Target, a TetR family transcriptional regulator from Streptomyces (possibly one domain of it): MIHPDPRLEQVARERRLIGEAAARLLAGTPQRSEGKLTVASLAIESGVPRHRLYEHHAESLSQFKASAGGGPLTPNQQALQQRLEDAQARVASLEADNKLLQRRISSLSAIIAELSHEAHGENVVVLPRRRRSPTNNVP
Binder at the start, a nanobody of 112 residues: EVQLVESGGGLVQAGGSLRLSCVASGITISGYRMAWYRQPPGNERDWVATIFRGLTTYADSVKGRFTVSRDNAKNTLYLQMNSLEPEDTATYYCWDIDRKIWGQGTLVTVSS

In silico complex, binder last:
Amino acid sequence: MIHPDPRLEQVARERRLIGEAAARLLAGTPQRSEGKLTVASLAIESGVPRHRLYEHHAESLSQFKASAGGGPLTPNQQALQQRLEDAQARVASLEADNKLLQRRISSLSAIIAELSHEAHGENVVVLPRRRRSPTNNVP
Amino acid sequence: EVQLVESGGGLVQAGGSLRLSCVASGITISGYRMAWYRQPPGNERDWVATIFRGLTTYADSVKGRFTVSRDNAKNTLYLQMNSLEPEDTATYYCWDIDRKIWGQGTLVTVSS
């Protein structure tokens, strides 16, 4: 049986706070800092002292700095970024369409099953409670 | 002169879709943090979405329904809004986070 090391638990808790703070800074929704993309702002935003960021969270710092990136893009980088963004938007649109179509298929399948049940039920017995409005809804 | 001008708002029924545009002039938006905010009637502005170098982030209330994107050649930021709900009714603003510039807003009304 492995018992949690209190120091490892502190580092894990701090990592979560840093991740949440970095996300707020990158999104431009700071709650505690001025919102600049700096290590100083990350420390203030996360509540984790700068020395602990450097000593225990070097990987998180490296990820934040990479995500925060410097300055304007070159024309080639802009073109590639635009194509990526366009592709991502197209994927999102197609996934939404696919989900809608899958829901429609499910609704129609339920209608077909109900109609098949009614056809077979004609020969046996009297009316169980009948469902008139097959759902065309999202599960 | 630096301006952000939103357009594309209007009246739409619940479950419908709208695409908002924000055209920037006097600045280039490529490579900078750009965001959408919204202000429901009688309330403060709430963050909706941010785009930064292909990174997109969304408020929990709009995840899966809204998509932020941009066209750097047209210097334009977009917000695709699907599956709209009455609670999405608000004036929508684009915001340049790094340069602290607000647009003038475009009204979106979602009816039942």

TetR family proteins are bacterial transcription factors that bind DNA. Both chains are numbered sequentially as shown, so the nanobody numbers don't follow an antibody scheme. All structures here are modelled, and every change in binding is a prediction, not a measurement.

The site on the target has three parts. One is a greasy patch made by A23, L25, L26 and A27 on a helix, with L37 and A68 close by. Another is a pair of loops, G28 to L37 and G69 to L73, rich in glycine and offering exposed backbone. The third is a polar helix face with Q78, Q81, Q82 and E85.

The starting nanobody meets the patch mainly with CDR2: F52 packs against L26, L37 and A68, L55 against L26, and T50 against A27. R33 in CDR1 hydrogen-bonds through its side chain to the backbone of L25 and G35, and R53 in CDR2 does the same to G70 and G71. In the framework, W47 packs on A27 and T29, while R70 forms a salt bridge with E85. I97 in CDR3 rests on G28. This is the first baseline; a design replaces it only if it is predicted to bind better.

The first design carries R33->M + L55->W. In the baseline, R33 bonds to the L25 and G35 backbone and packs on L37, while L55 packs on L26. Predicted binding is weaker, and the baseline stays. The model doesn't settle on a pose it trusts, so no new contacts can be read. Methionine can't replace arginine's side-chain hydrogen bonds, which may contribute, but the pair doesn't show which mutation does the harm.

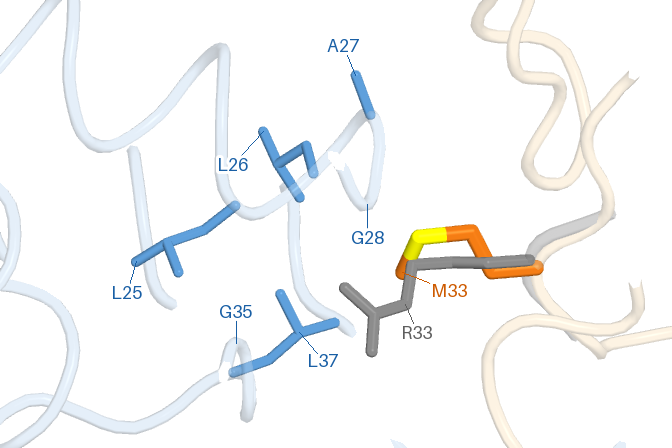
R33->M in orange over the old arginine in gray, with target residues L25, L26, A27, G28, G35 and L37 in blue. In every panel, a dashed line is a polar contact in that particular model; only those that persist from model to model count as bonds in the text.

Next comes M34->I + R53->N. M34 has no lasting contact with the target; R53 bonds to the backbone of G70 and G71 and packs on L73. The design is predicted to bind about as well as the baseline, which is kept. I34 still makes no lasting contact, and N53 only grazes S67, G70, L73 and Q81. Asparagine is shorter and uncharged, which probably explains the looser touch; why that costs so little overall isn't clear from the contacts.

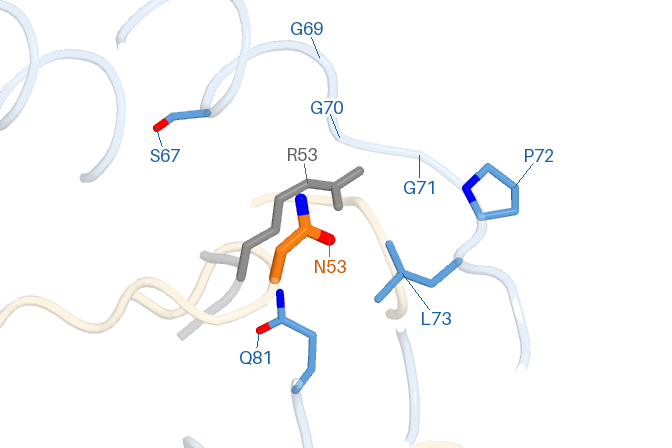
R53->N beside the target's S67, G69, G70, G71, P72, L73 and Q81.

I97->F changes CDR3 alone, at the residue that packs on G28. By the score this design is inferior, with weaker predicted binding, so I97 remains in the baseline. The modelled pose is too uncertain to say where the phenylalanine would sit. It is bulkier than isoleucine and may lack room here, though that is only a guess.

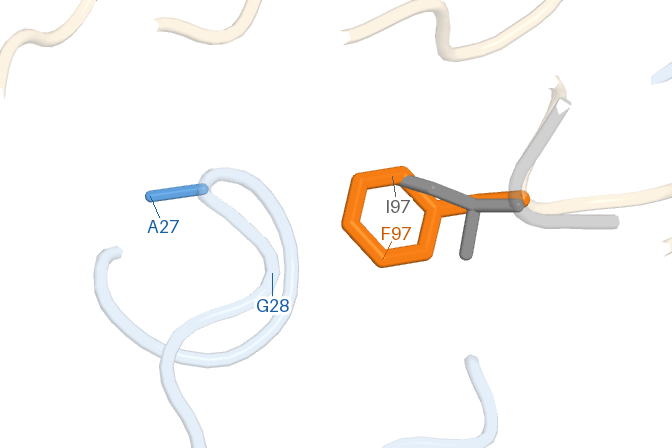
I97->F near the target's A27 and G28.

The design with G31->Y + R33->L puts both mutations in CDR1. G31 makes no lasting contact, while R33 has the backbone bonds to L25 and G35 and the packing on L37. The modelled interaction gets weaker, and the baseline is unchanged. Again there is no dependable pose. Leucine can pack but has no polar group to hydrogen-bond with, a likely handicap, although the tyrosine's share can't be separated out.

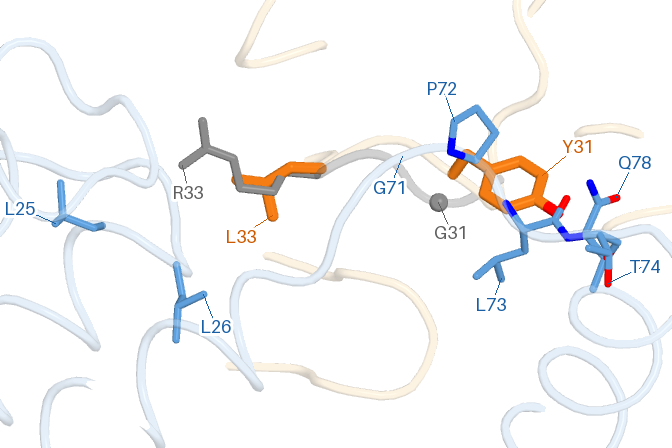
R33->L and G31->Y, with the target's L25, L26, G71, P72, L73, T74 and Q78.

S30->W is also in CDR1, where S30 just brushes Q78 on the polar helix. This design is predicted to bind better and becomes the new baseline. W30 now packs on Q81, and the nanobody shifts slightly in its modelled pose, losing the hydrogen bond from R70's backbone to Q82. The broad aromatic ring probably gives this edge of the interface a surface that serine is too small to provide.

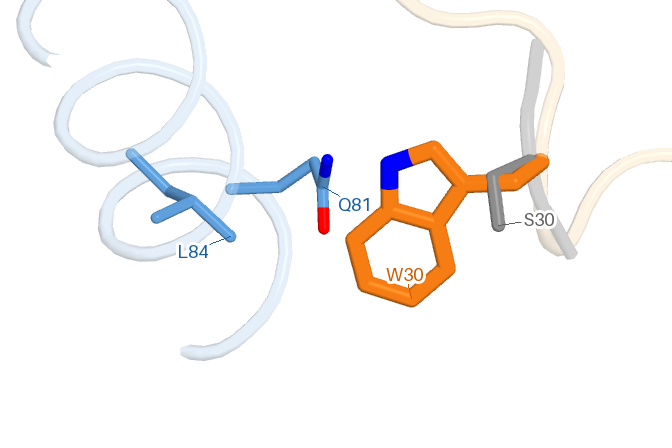
S30->W beside the target's Q81 and L84.

With W30 in place, I27->V trims a CDR1 residue that has no lasting contact with the target. Predicted binding is essentially unchanged, and I27 stays in the baseline. V27 doesn't reach the target either. The two side chains are both greasy and close in size, so a small effect is unsurprising.

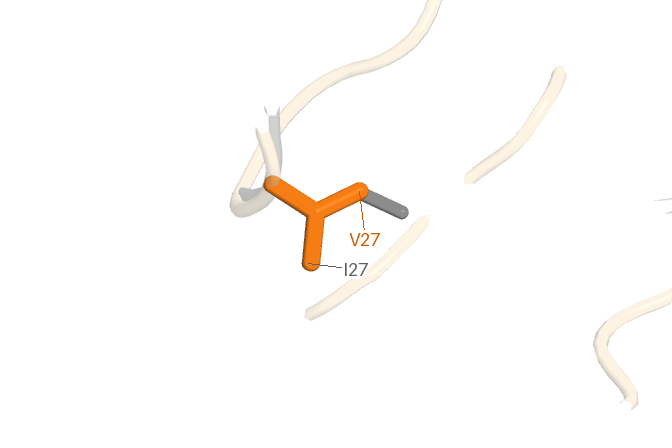
I27->V, with no target residue close enough to be drawn.

R33->Y tests position 33 by itself. In the current baseline R33 bonds to the backbone of L25 and G35 and packs on both L26 and L37. Predicted binding is much weaker, and the arginine is kept. The model offers no pose firm enough to interpret. Tyrosine can pack and hydrogen-bond, but it lacks arginine's positive charge and long, flexible chain, so it may not be able to do both jobs here.

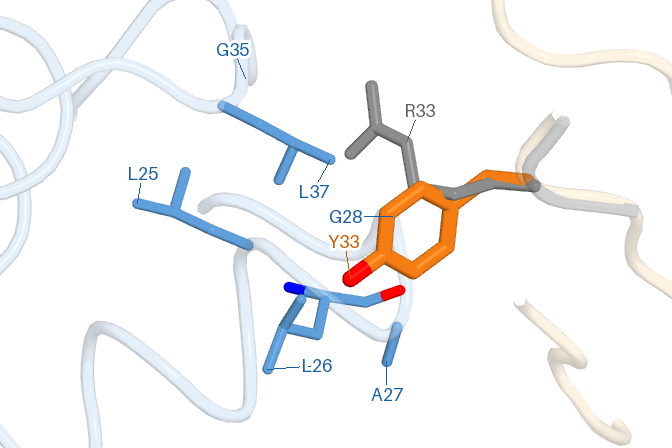
R33->Y among the target's L25, L26, A27, G28, G35 and L37.

T50->W falls in CDR2, where T50 packs on A27 and its side chain hydrogen-bonds to that residue's backbone. The design is far inferior by the score, so its predicted binding is much worse and the baseline holds. The tryptophan has no reliable modelled placement. A side chain this much larger than threonine is likely to crowd the close contact with A27.

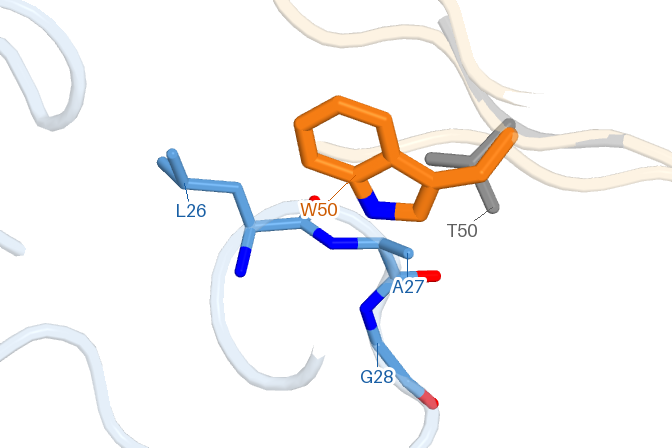
T50->W at the target's L26, A27 and G28.

R53->S + I97->D joins a CDR2 mutation to a CDR3 one. R53 now hydrogen-bonds to the backbone of G69, and I97 packs on G28. The modelled interaction gets much weaker, and neither mutation is carried forward. No trustworthy pose comes with it. Serine is too short to reach as arginine does, and aspartate swaps a greasy side chain for a charged one; either could hurt, and the pair can't say which does.

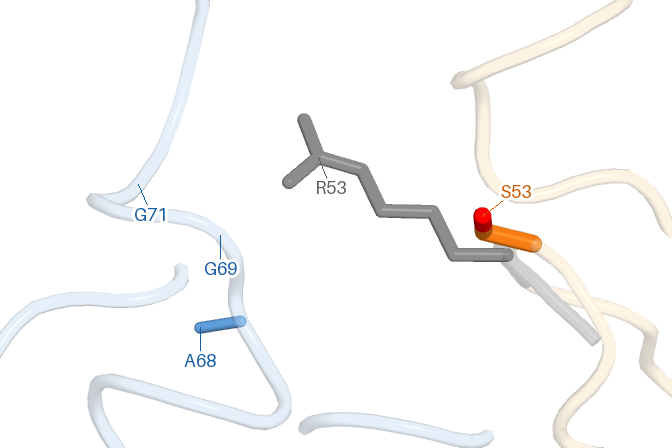
R53->S near the target's A68, G69 and G71.

I97->Y returns to CDR3 alone, again replacing the residue that packs on G28. This design is predicted to bind far worse, and isoleucine stays. The pose is too unsure to show what Y97 touches. Tyrosine brings both bulk and a polar hydroxyl, and the contacts don't reveal whether either is to blame.

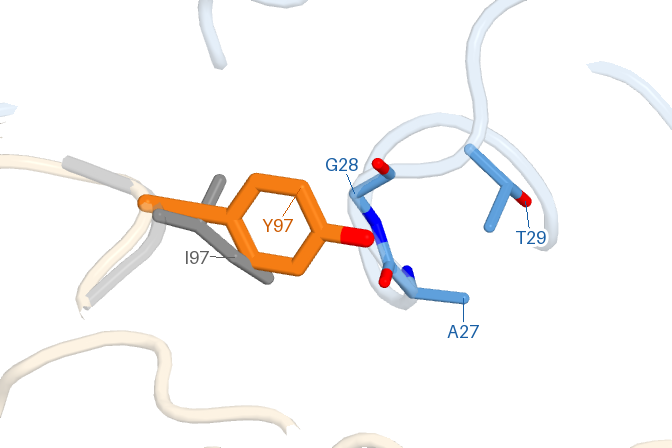
I97->Y near the target's A27, G28 and T29.

In R33->Q + I97->E, the arginine that bonds to L25 and G35 and packs on L26 and L37 is replaced along with the isoleucine on G28. Predicted binding is much weaker, and the baseline stays as it is. The model can't place the new side chains with confidence. Glutamine keeps some hydrogen-bonding ability but is shorter and uncharged, and glutamate puts a charge where a greasy residue was. Their effects can't be told apart.

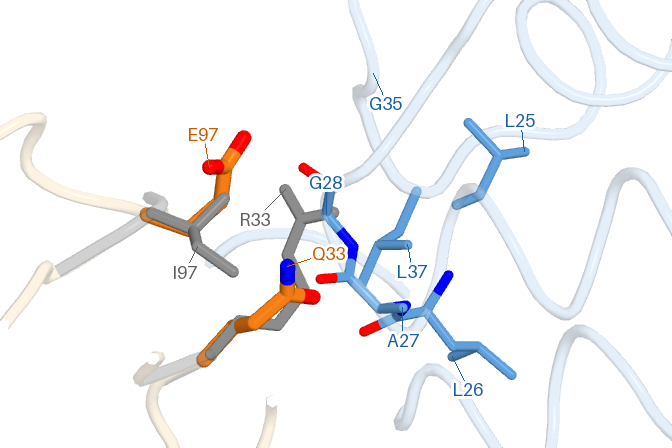
R33->Q and I97->E, with the target's L25, L26, A27, G28, G35 and L37.

I27->L + R53->G pairs a residue without lasting target contact with the arginine that bonds to the G69 backbone. By the score this is a far inferior design, predicted to bind much worse, and it is set aside. There is no secure pose to read. Glycine has no side chain with which to keep R53's bond, which is a plausible cause, but I27->L isn't cleared by this result.

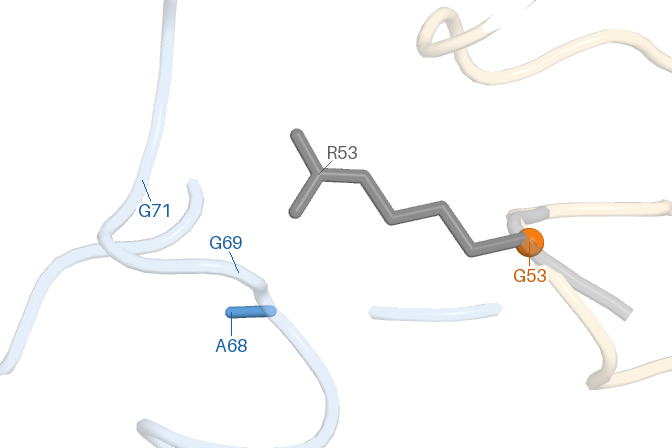
R53->G near the target's A68, G69 and G71.

F52->I acts at the centre of CDR2, where F52 packs on L26, L37 and A68. The modelled interaction becomes much weaker, so F52 is kept. What I52 would touch can't be judged, as the predicted pose is unreliable. Isoleucine is greasy too, but it is smaller and not aromatic, and probably fills the space among these three residues less well.

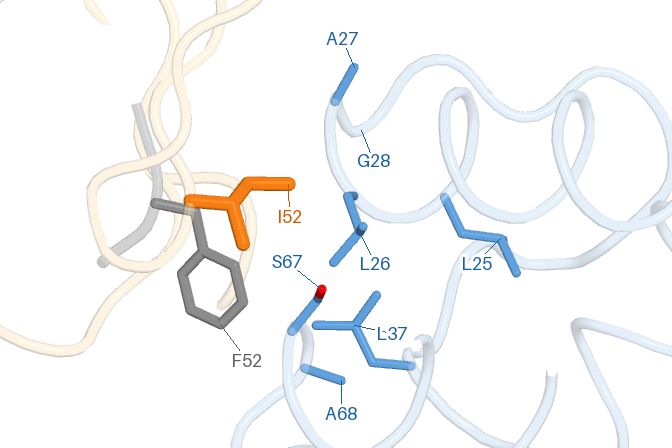
F52->I among the target's L25, L26, A27, G28, L37, S67 and A68.

F52->S takes the same phenylalanine to a small polar residue. This design, too, is predicted to bind far worse, and the baseline doesn't move. Here as well the pose is not dependable. Serine has little greasy surface to offer L26, L37 and A68, which likely leaves the patch poorly covered.

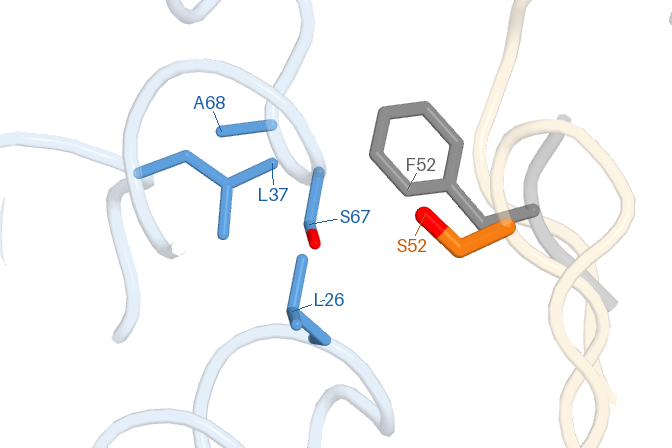
F52->S beside the target's L26, L37, S67 and A68.

G54->T + I97->F combines a CDR2 glycine that has no lasting contact with the CDR3 isoleucine on G28. The design is superior by the score, with stronger predicted binding, and both mutations enter the baseline. T54 lightly touches Q81, E85 and Q88, while F97 packs on G28, P30 and G35. The larger aromatic ring probably covers more of the loop. I97->F did worse alone on the starting design, so W30, T54 or both may matter to this result; nothing here separates them.

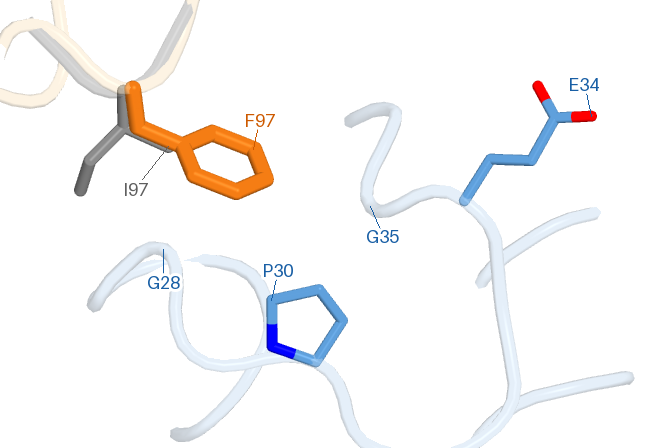
I97->F against the target's G28, P30, E34 and G35.

T57->F is at the end of CDR2, where T57 only skims A27. Predicted binding is much stronger, and F57 joins the baseline. The new ring packs on A23, L26 and A27. A large greasy side chain facing small and greasy target residues most likely buries surface that threonine left open.

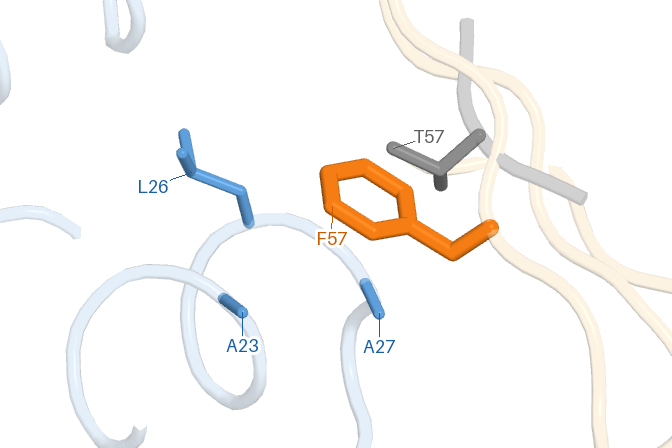
T57->F packed among the target's A23, L26 and A27.

D98->T replaces a CDR3 residue that has no lasting contact with the target. Even so, the design is predicted to bind much worse, and D98 is retained. T98 makes no lasting contact either, but the pose shifts: W30 loses L73, and R33 loses its packing on L26 and its bond to the G35 backbone. R33 gains a bond to the L26 backbone and W47 packs on A27. Removing the negative charge may alter how the nanobody holds its loops, though the contacts don't prove it.

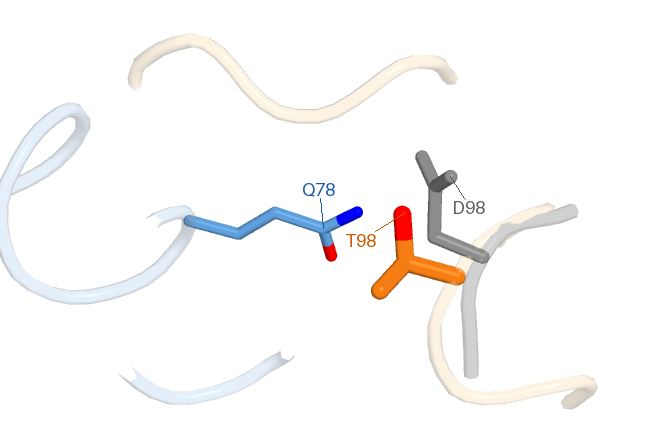
D98->T, with the target's Q78.

T28->I + F57->L changes CDR1, where T28 barely meets Q78, and the phenylalanine packed on A23, L26 and A27. Predicted binding is weaker, and the baseline keeps T28 and F57. I28 packs on E85, and L57 holds L26 and A27 but not A23. The pose also moves, with W47 gaining A27 while W30 loses Q81 and R53 loses its bond to the G71 backbone. Leucine's smaller, non-aromatic side chain may cover the patch less fully, but I28 could share the blame.

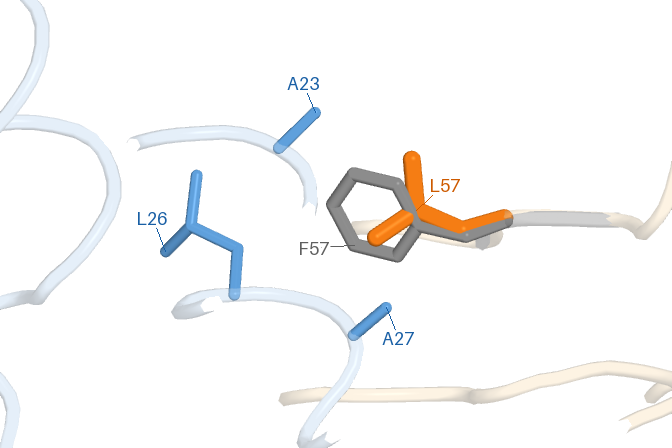
F57->L at the target's A23, L26 and A27.

The best design overall is therefore the one with S30->W, G54->T, T57->F and I97->F, predicted to bind far better than the start: EVQLVESGGGLVQAGGSLRLSCVASGITIWGYRMAWYRQPPGNERDWVATIFRTLTFYADSVKGRFTVSRDNAKNTLYLQMNSLEPEDTATYYCWDFDRKIWGQGTLVTVSS

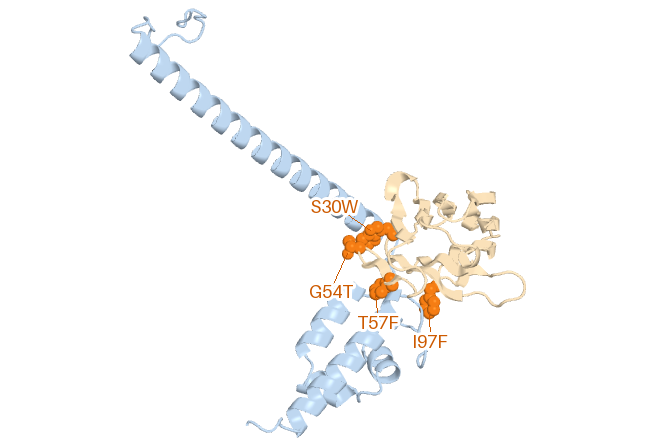
The whole complex, with the target in pale blue, the nanobody in pale orange and the side chains that differ from the start as orange spheres.

The predictions favor a binder that covers the greasy patch with CDR2 and anchors to the backbone around it. Position 52 wants phenylalanine against L26, L37 and A68, since both isoleucine and serine fare far worse alone. Position 57 gains greatly from phenylalanine against A23, L26 and A27; leucine looks poorer, but was tried only alongside T28->I. Position 50 is best left as threonine, close to A27, where tryptophan is strongly disfavored.

Position 33 wants arginine, which packs on L26 and L37 while bonding to the backbone of L25 and G35. Methionine, leucine, tyrosine and glutamine all come with weaker predicted binding, though only tyrosine was tested alone. At position 30, tryptophan helps by itself, and in the final model it packs on L73 and Q81.

Position 97 depends more on its surroundings. Phenylalanine belongs to the best design, where it packs on G28, P30 and G35, but it did worse alone on the start, and tyrosine did far worse with W30 present. Acidic residues there appeared only in failing pairs, so the case against them is suggestive. Position 53 is similarly unsettled: asparagine, paired with M34->I, cost little on the start, while serine and glycine came with large predicted losses in pairs. Arginine is the safer choice.

Finally, a residue that doesn't touch the target isn't automatically free to change. I27->V makes little difference, but D98->T is predicted to be very costly. The predictions favor keeping D98, filling the greasy patch with aromatic side chains where there is room, and avoiding bulk at position 50 or any swap that gives up R33.